Substitutions in a nanobody designed against a phosphonate transporter

The target was a phosphonate transporter from Pseudomonadota, possibly a single domain of it: MSDVERDALPFGIVGFPADTTVQVYNATEARLSGLDRASVMGVPFFEAVAQCMNNFMVAQRFEEEPEIDDIVPYVLTLRMRPTKVRLRLLASPETARRYVLIER

The starting nanobody, numbered sequentially along its chain, was: QVQLQESGGGLVAAGGSLRLSCAASGNISRIIATGWYRQAPGKERELVASILTFGSTVYADSVKGRFTISRDNAKNTVYLAMASLKPEDTAVYYCAALTLNTDPSSRDPDGLRLYWGQGTQVTVSS

Backbone model:
């Protein structure tokens, strides 16, 4: 799936391997989060980009569950502005990359 | 593999209505999101509407209040009801499906794939 295709999606996509370093950050998420794609790419996602998700509800699930497909109502606190979202958490033992889809 | 078949396009006068259909077949259990995009001549393909597996919907600002996306899970079909059509809605409309590929034999490290239909022409006469 190309960056052009990811950027055409109406929701944010963040993708990362097991070490959580950002490999995918689409234009939709960059625009809605206000974070520049270039500053996020290659950065540990939960530790350095989205600390509000660095907990047992999101980040720890990716560490402990080999297979995830679940929708989690959530409040993002990026840039100190609480925003209600729905997160879709995706992980599979068949794929190296995991995803957080962010629907506002 | 997912196959998408659009139907319901055609010629319609301004102010009229059309209903597009997108029938999905193949490995449809892995569809995460389905949406409609459109491409007018000389323009880039743009989002029109999208629906996620659990029913939340997104619309482009240019179509809000006029277009409605819906899903019939029994028929594996997504619809786009278009009302109050304008000449600027003239485009080829494409159905797209986002899937998570879990085929163990493929071992695809990306996992996400976007499938497209062939497109259906909508022409709105002034």

Every structure and every verdict on binding here came from computation rather than measurement.

The first step modified the binder's CDR2 through Leu52 to Thr and Ser56 to Thr, and predicted affinity rose. Leu52 had rested against the target's Phe11 and Glu103, whereas the smaller threonine only grazed Arg88 and Glu103. Thr56 kept the serine's hydrogen bonds to target Arg86 and Glu103 and added close contact with Glu103, while binder Phe54 gained contact with Arg88. Small hydroxyl side chains plausibly suited this charged stretch of strand, though neither substitution could be credited alone. The pair became the current lead.

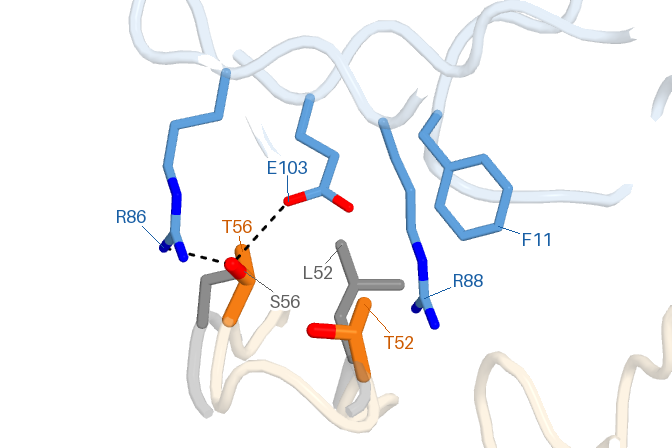
Leu52 to Thr and Ser56 to Thr beside target Phe11, Arg86, Arg88 and Glu103, with old side chains gray, new ones orange and target residues blue. Only one of the repeated predictions is pictured each time, with dashes for its possible hydrogen bonds; the text follows the consensus of the predictions, so the two can differ.

Once Phe54 to Leu was in CDR2, predicted affinity was much lower than the current lead's. Leucine touched the same target residues as the ring had, Ile71 and Arg88, so the contacts did not explain the loss. Keeping the position hydrophobic was evidently not enough, and Phe54 stayed.

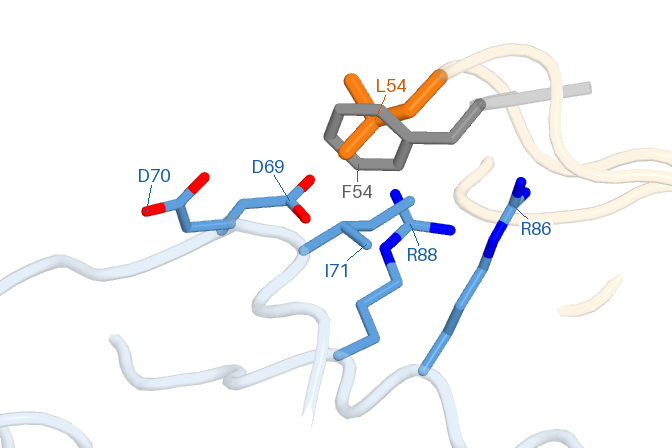
Phe54 to Leu near target Ile71, Arg86 and Arg88.

Incorporating Asp110 to Met and Leu114 to Asn, both in CDR3, reduced predicted affinity. Asp110 had formed salt bridges with the target's Arg6 and Arg97 and hydrogen bonds with Tyr99 and the Met1 backbone. The variant docked differently, with Met110 against target Asn26 and Arg37. Asn114 stayed with target Met1, now hydrogen bonding to its backbone, but lost the leucine's contact with Glu5. Removing a carboxylate from between arginines was the likelier cause, though it was not tested alone. Neither substitution was kept.

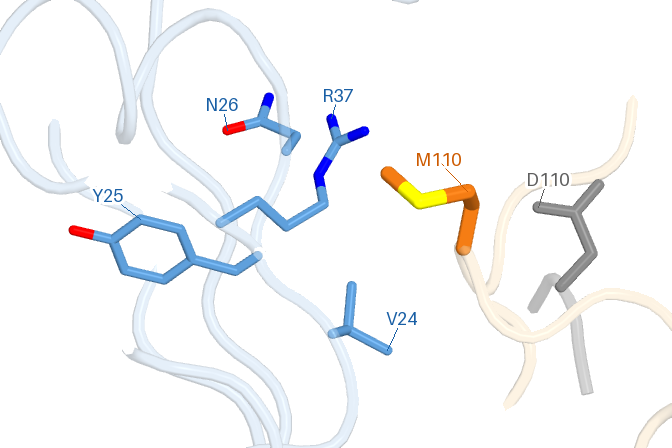
Asp110 to Met near target Asn26 and Arg37, with the old binder laid onto the new pose.

The next variant, Ile32 to Trp in CDR1 with Thr56 to His in CDR2, gave a large predicted loss. It could not be placed reliably on the target, so there were no new contacts to read. In the current lead, Ile32 lay against target Arg88 and Leu90, its backbone hydrogen bonded to Arg88, and Thr56 bonded to Arg86 and Glu103. Rings may have been too bulky at one or both sites, and the pair was dropped.

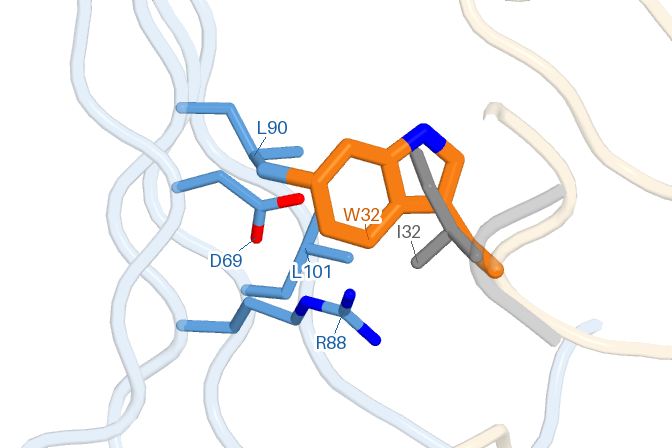
Ile32 to Trp with target Asp69, Arg88, Leu90 and Leu101.

With Leu100 to Phe as the only modification, predicted affinity rose. This CDR3 leucine had merely brushed the target's Leu90, Ala91, Ser92 and Thr95. Phenylalanine settled against Leu90, Ala91, Ser92 and Tyr99, suggesting that a broad, flat ring filled space the leucine had left open. Elsewhere, binder Phe54 and Pro109 gained backbone hydrogen bonds to target Arg86 and Ala96 respectively, while binder Leu112 lost touch with Ile13. This variant became the current lead.

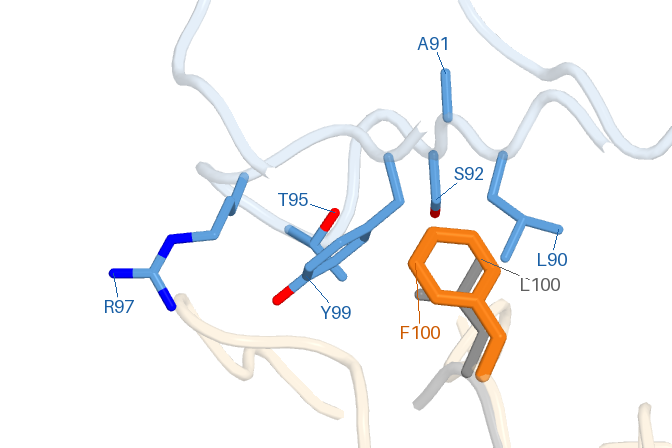
Leu100 to Phe among target Leu90, Ala91, Ser92, Thr95 and Tyr99.

With Thr102 to Leu and Gly111 to Ser in CDR3, predicted affinity was lower. Thr102 had skimmed target Glu67, Ser92 and Glu94, and leucine found no consistent partner. Ser111 pressed on target Thr95, which the glycine had hardly reached, and hydrogen bonded to the Arg97 backbone. Binder Asn101 also gained contacts with Ser92 and Thr95. However, Pro109 lost its backbone pairing with target Ala96 and Arg97, and Phe54 its bond to Arg86. The new contacts apparently did not repay those losses, and the lead stood.

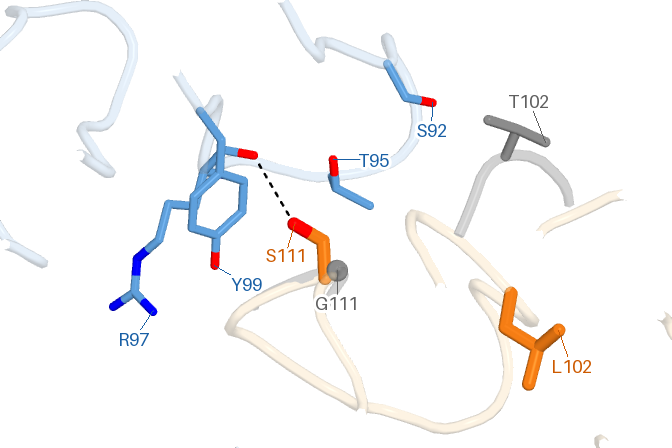
Gly111 to Ser and Thr102 to Leu near target Ser92, Thr95 and Arg97.

Introducing Leu112 to Ala in CDR3 sharply reduced predicted affinity. The leucine had leaned on the target's Tyr99, and without it no dependable binding arrangement emerged. Since nothing else had changed, this modest-looking hydrophobic contact probably helped to seat the loop. Leu112 was retained.

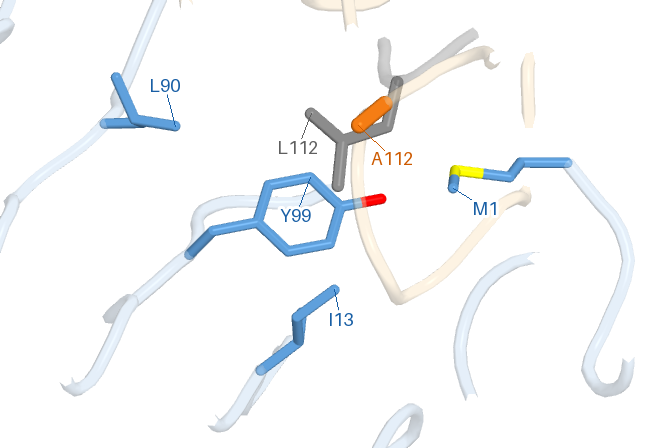
Leu112 to Ala near target Ile13, Leu90 and Tyr99, with the variant laid onto the earlier design's pose.

Combining Ile32 to Gln in CDR1 with Leu112 to Tyr in CDR3 brought a large predicted loss. Again the model gave no trustworthy complex. The old side chains had met target Arg88 and Tyr99 respectively, and both replacements were more polar, with tyrosine also larger. Either could have been responsible, and both were discarded.

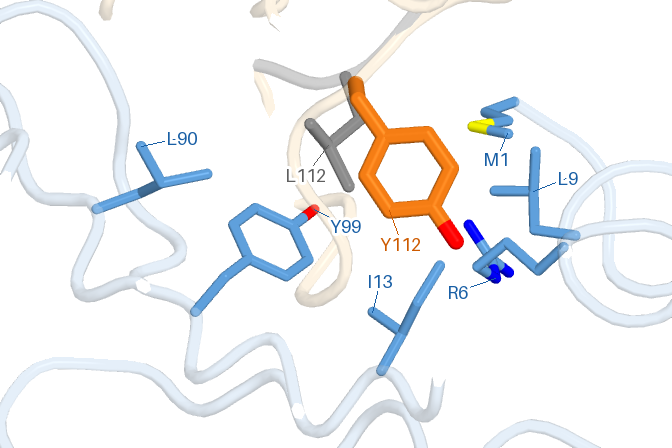
Leu112 to Tyr near target Met1, Ile13 and Tyr99, with the variant laid onto the earlier design's pose.

When CDR2 was modified through Phe54 to Arg, predicted affinity fell steeply. Arginine still reached target Ile71, but gave up the contact with Arg88 and the backbone hydrogen bond to Arg86. It also brought its positive charge close to Arg86, so repulsion probably contributed. The current lead was unchanged.

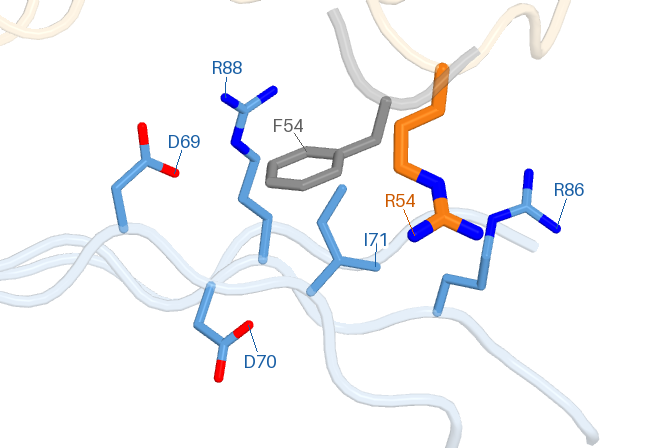
Phe54 to Arg beside target Ile71, Arg86 and Arg88.

Once Phe100 to Leu and Arg113 to Tyr were in CDR3, predicted affinity was far lower. The binder adopted a different pose, in which Leu100 met target Ile13, Tyr99 and Leu101 and left the Leu90, Ala91 and Ser92 surface that the ring had covered. Arg113 had only brushed target Met1, and tyrosine made no lasting contact. The result agreed with the earlier preference for Phe100, although the tyrosine may have shared the blame. Neither was carried forward.

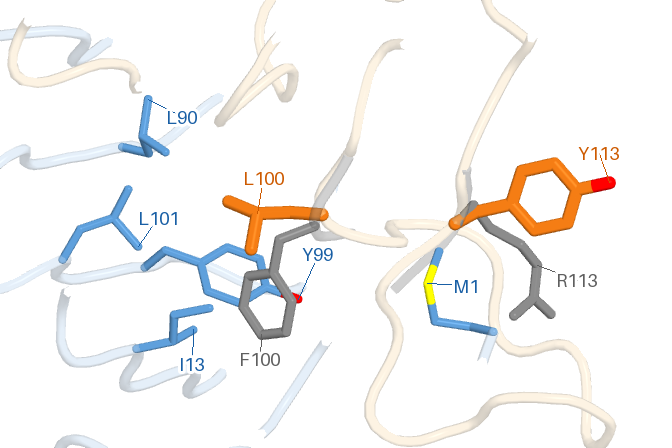
Phe100 to Leu and Arg113 to Tyr with target Met1, Ile13, Tyr99 and Leu101, the old binder laid onto the new pose.

Incorporating Pro109 to Lys in CDR3 left predicted affinity about the same. Lysine kept the backbone pairing with target Arg97 and lay against Ala96 instead of hydrogen bonding to it, while binder Asn101 gained hydrogen bonds to Ser92 and Thr95. A position that works mainly through its backbone can plausibly tolerate a very different side chain. With no clear gain, the proline stayed.

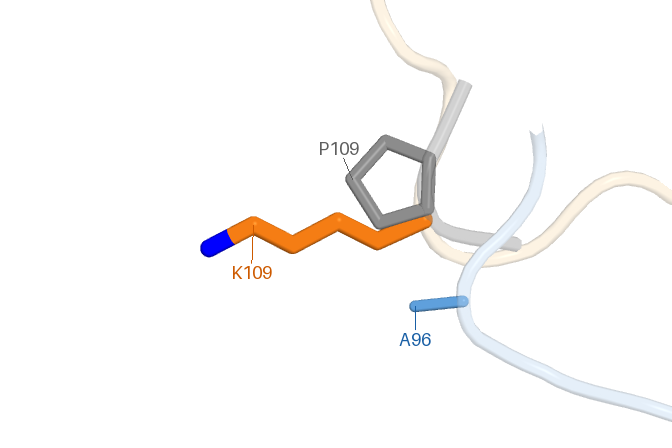
Pro109 to Lys beside target Ala96.

The variant carrying Thr56 to Lys in CDR2 and Gly111 to Thr in CDR3 showed a large predicted loss. Lys56 still touched target Glu103 and reached the Arg104 backbone, but lacked the threonine's hydrogen bonds to Arg86 and Glu103. Thr111 made firmer contact with target Thr95 than glycine had. Binder Thr52 and Thr53 gained contact with Phe11, and Thr52 a bond to Glu103, but Ile32 lost its backbone bond to Arg88. As with Ser111, Pro109 came unpaired from Ala96 and Arg97, hinting that a side chain at 111 displaced the loop. The pair was set aside.

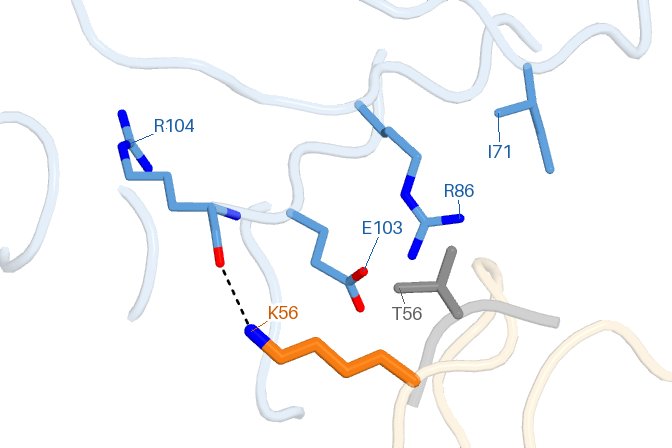
Thr56 to Lys near target Arg86, Glu103 and Arg104.

The binder was then modified through Phe54 to Thr and Val58 to Ser in CDR2, and predicted affinity rose. Thr54 kept the contact with target Ile71, lay against Arg86 and hydrogen bonded to Glu103, while giving up Arg88 and the backbone bond to Arg86. Ser58 sat on target Pro10 as valine had. Binder Thr52 gained contact with Phe11 and its own bond to Glu103, and Ile32 reached Leu101. In exchange, binder Ile32 and Tyr37 lost hydrogen bonds to Arg88 and Ala8 respectively, and Thr56 fitted less closely against Glu103. A hydroxyl at 54 may have offered what leucine and arginine had not, a short link to Glu103, but the serine's share was unknown. Both substitutions entered the current lead.

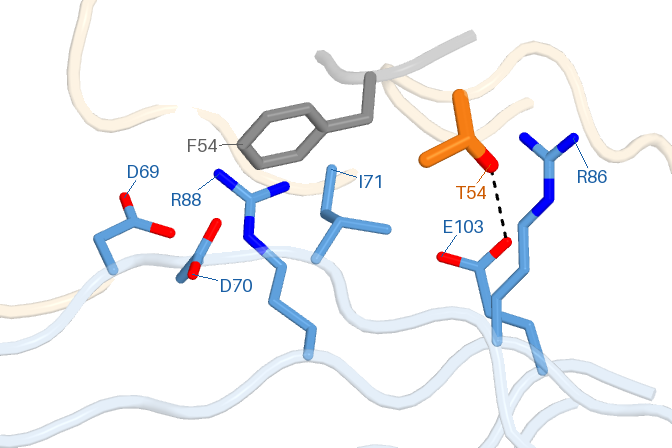
Phe54 to Thr among target Ile71, Arg86, Arg88 and Glu103.

With Ile32 to Leu in CDR1 and Phe100 to Leu in CDR3, predicted affinity was much lower. Leu32 stayed on target Arg88, restored the backbone bond to it, and exchanged Leu101 for Leu90. Leu100 held Leu90 and Tyr99 but no longer covered Ala91, Ser92 or Thr95. Its binder neighbour Asn101 lost the hydrogen bonds to Ser92 and Glu94 and the contact with Thr95 that it made in the current lead. The ring may therefore have supported this whole stretch, though Leu32 could also have contributed. Both were dropped.

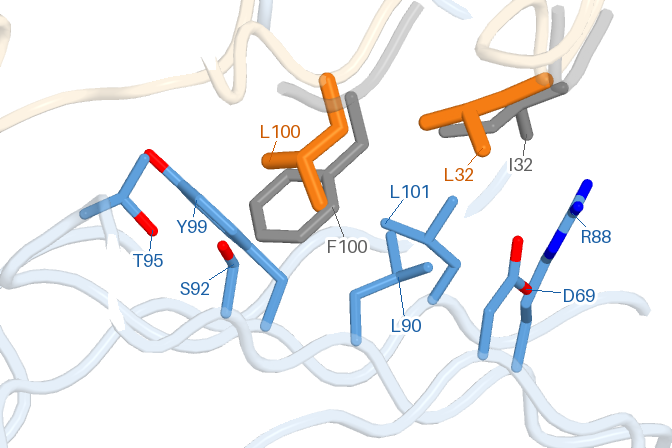
Phe100 to Leu and Ile32 to Leu with target Arg88, Leu90, Ser92, Thr95 and Tyr99.

Incorporating Ile32 to Trp in CDR1 and Ser58 to Trp in CDR2 reduced predicted affinity. This time Trp32 was accommodated, against target Asp69, Arg88 and Leu90, though it gave up Leu101. Trp58 found only the Pro10 that serine already touched. Binder Thr102 gained contact with Ser92, but Asn101 again lost its hold on Ser92, Glu94 and Thr95. The added bulk seemed to disturb more than it supplied, and the lead stood.

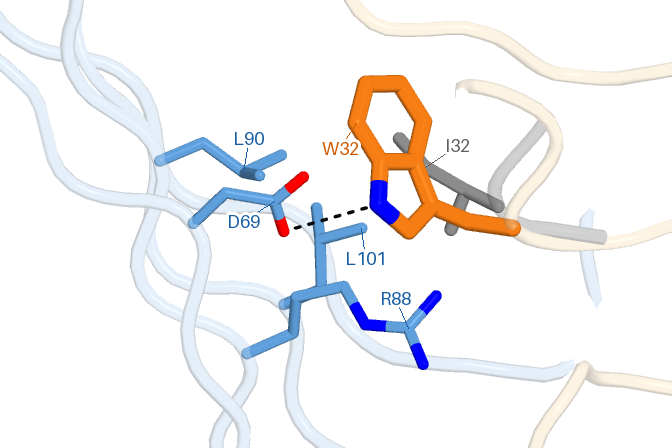
Ile32 to Trp against target Asp69, Arg88 and Leu90.

The Leu98 to Lys variant, in CDR3, showed a large predicted loss. Leucine had nestled among target Met1, Leu9 and Phe11. Lysine kept Met1 and Phe11 and hydrogen bonded to the backbone of Glu5, Arg6 and Ala8, but lost Leu9. Binder Leu112 regained Ile13, while Ser58 left Pro10, Phe100 left Thr95 and Pro109 lost its bond to Ala96. Burying a charge in a hydrophobic patch probably cost more than the new bonds returned, so Leu98 stayed.

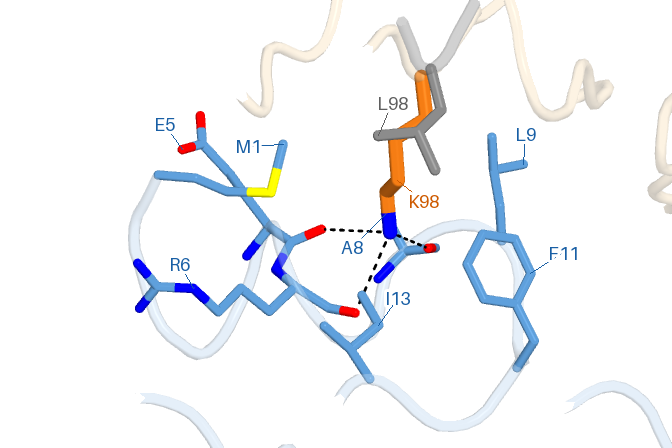
Leu98 to Lys among target Met1, Glu5, Arg6, Ala8, Leu9 and Phe11.

When CDR3 was modified through Leu112 to Val, predicted affinity fell sharply. Valine still touched target Tyr99 and added Met1, but binder Ile32 lost Leu101, and Phe100 and Asn101 both lost Thr95. Taken with the alanine and tyrosine variants, this suggested a site that needed leucine's particular length and shape. The substitution was not kept.

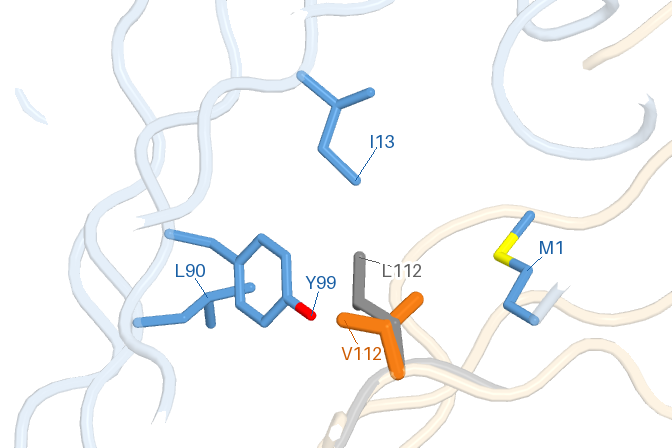
Leu112 to Val near target Met1 and Tyr99.

Once Pro109 to Leu and Leu114 to Trp were in CDR3, predicted affinity was lower. Leu109 preserved the backbone pairing with target Ala96 and Arg97 and added contact with Ala96. Trp114 kept Met1 and Glu5 and extended to Leu9, but binder Leu98 lost that same residue and Pro104 lost Glu94. Since 109 had tolerated lysine, crowding by the tryptophan was the likelier, though unproven, explanation. The current lead was retained.

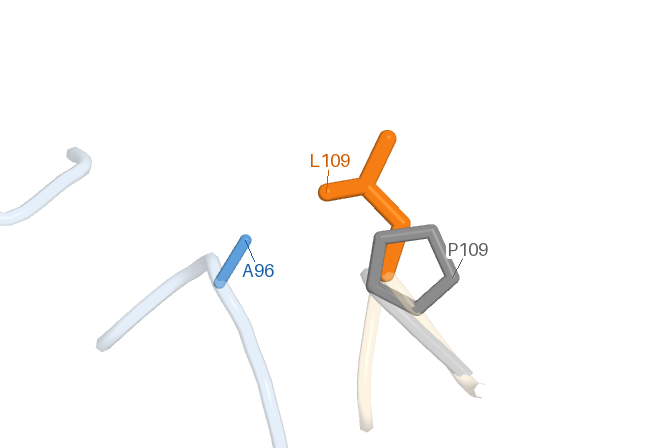
Pro109 to Leu beside target Ala96.

The best design overall thus carried Leu52 to Thr, Phe54 to Thr, Ser56 to Thr, Val58 to Ser and Leu100 to Phe. Its interface was modelled with confidence, and it was predicted to bind far better than the starting nanobody: QVQLQESGGGLVAAGGSLRLSCAASGNISRIIATGWYRQAPGKERELVASITTTGTTSYADSVKGRFTISRDNAKNTVYLAMASLKPEDTAVYYCAALTFNTDPSSRDPDGLRLYWGQGTQVTVSS

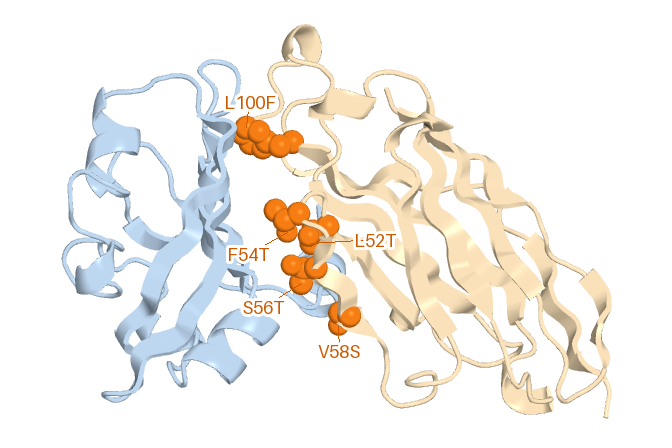
The whole final complex, with the target pale blue, the binder pale orange and side chains that differ from the start as orange spheres.

For this target, the predictions favored a CDR3 held by closely fitted hydrophobic side chains: Leu98 against target Met1, Leu9 and Phe11, an aromatic Phe100 across Leu90 to Ser92, Thr95 and Tyr99, and Leu112 on Tyr99. Around these, the favored design kept an acidic Asp110 between target Arg6 and Arg97, Asn101 bonded to Ser92 and Glu94, and the backbone of 109 paired with Ala96 and Arg97. In CDR2 the predictions favored small hydroxyl side chains, with threonines at 52, 54 and 56 gathered around target Glu103 and Thr53 bonded to Arg88. They argued against positive charge at 54 or 98, leucine at 54 or 100, and shortening Leu112. Less certainly, because those substitutions came in pairs, they disfavored replacing Ile32, Asp110, Gly111 or Leu114, or putting larger side chains at 56 and 58.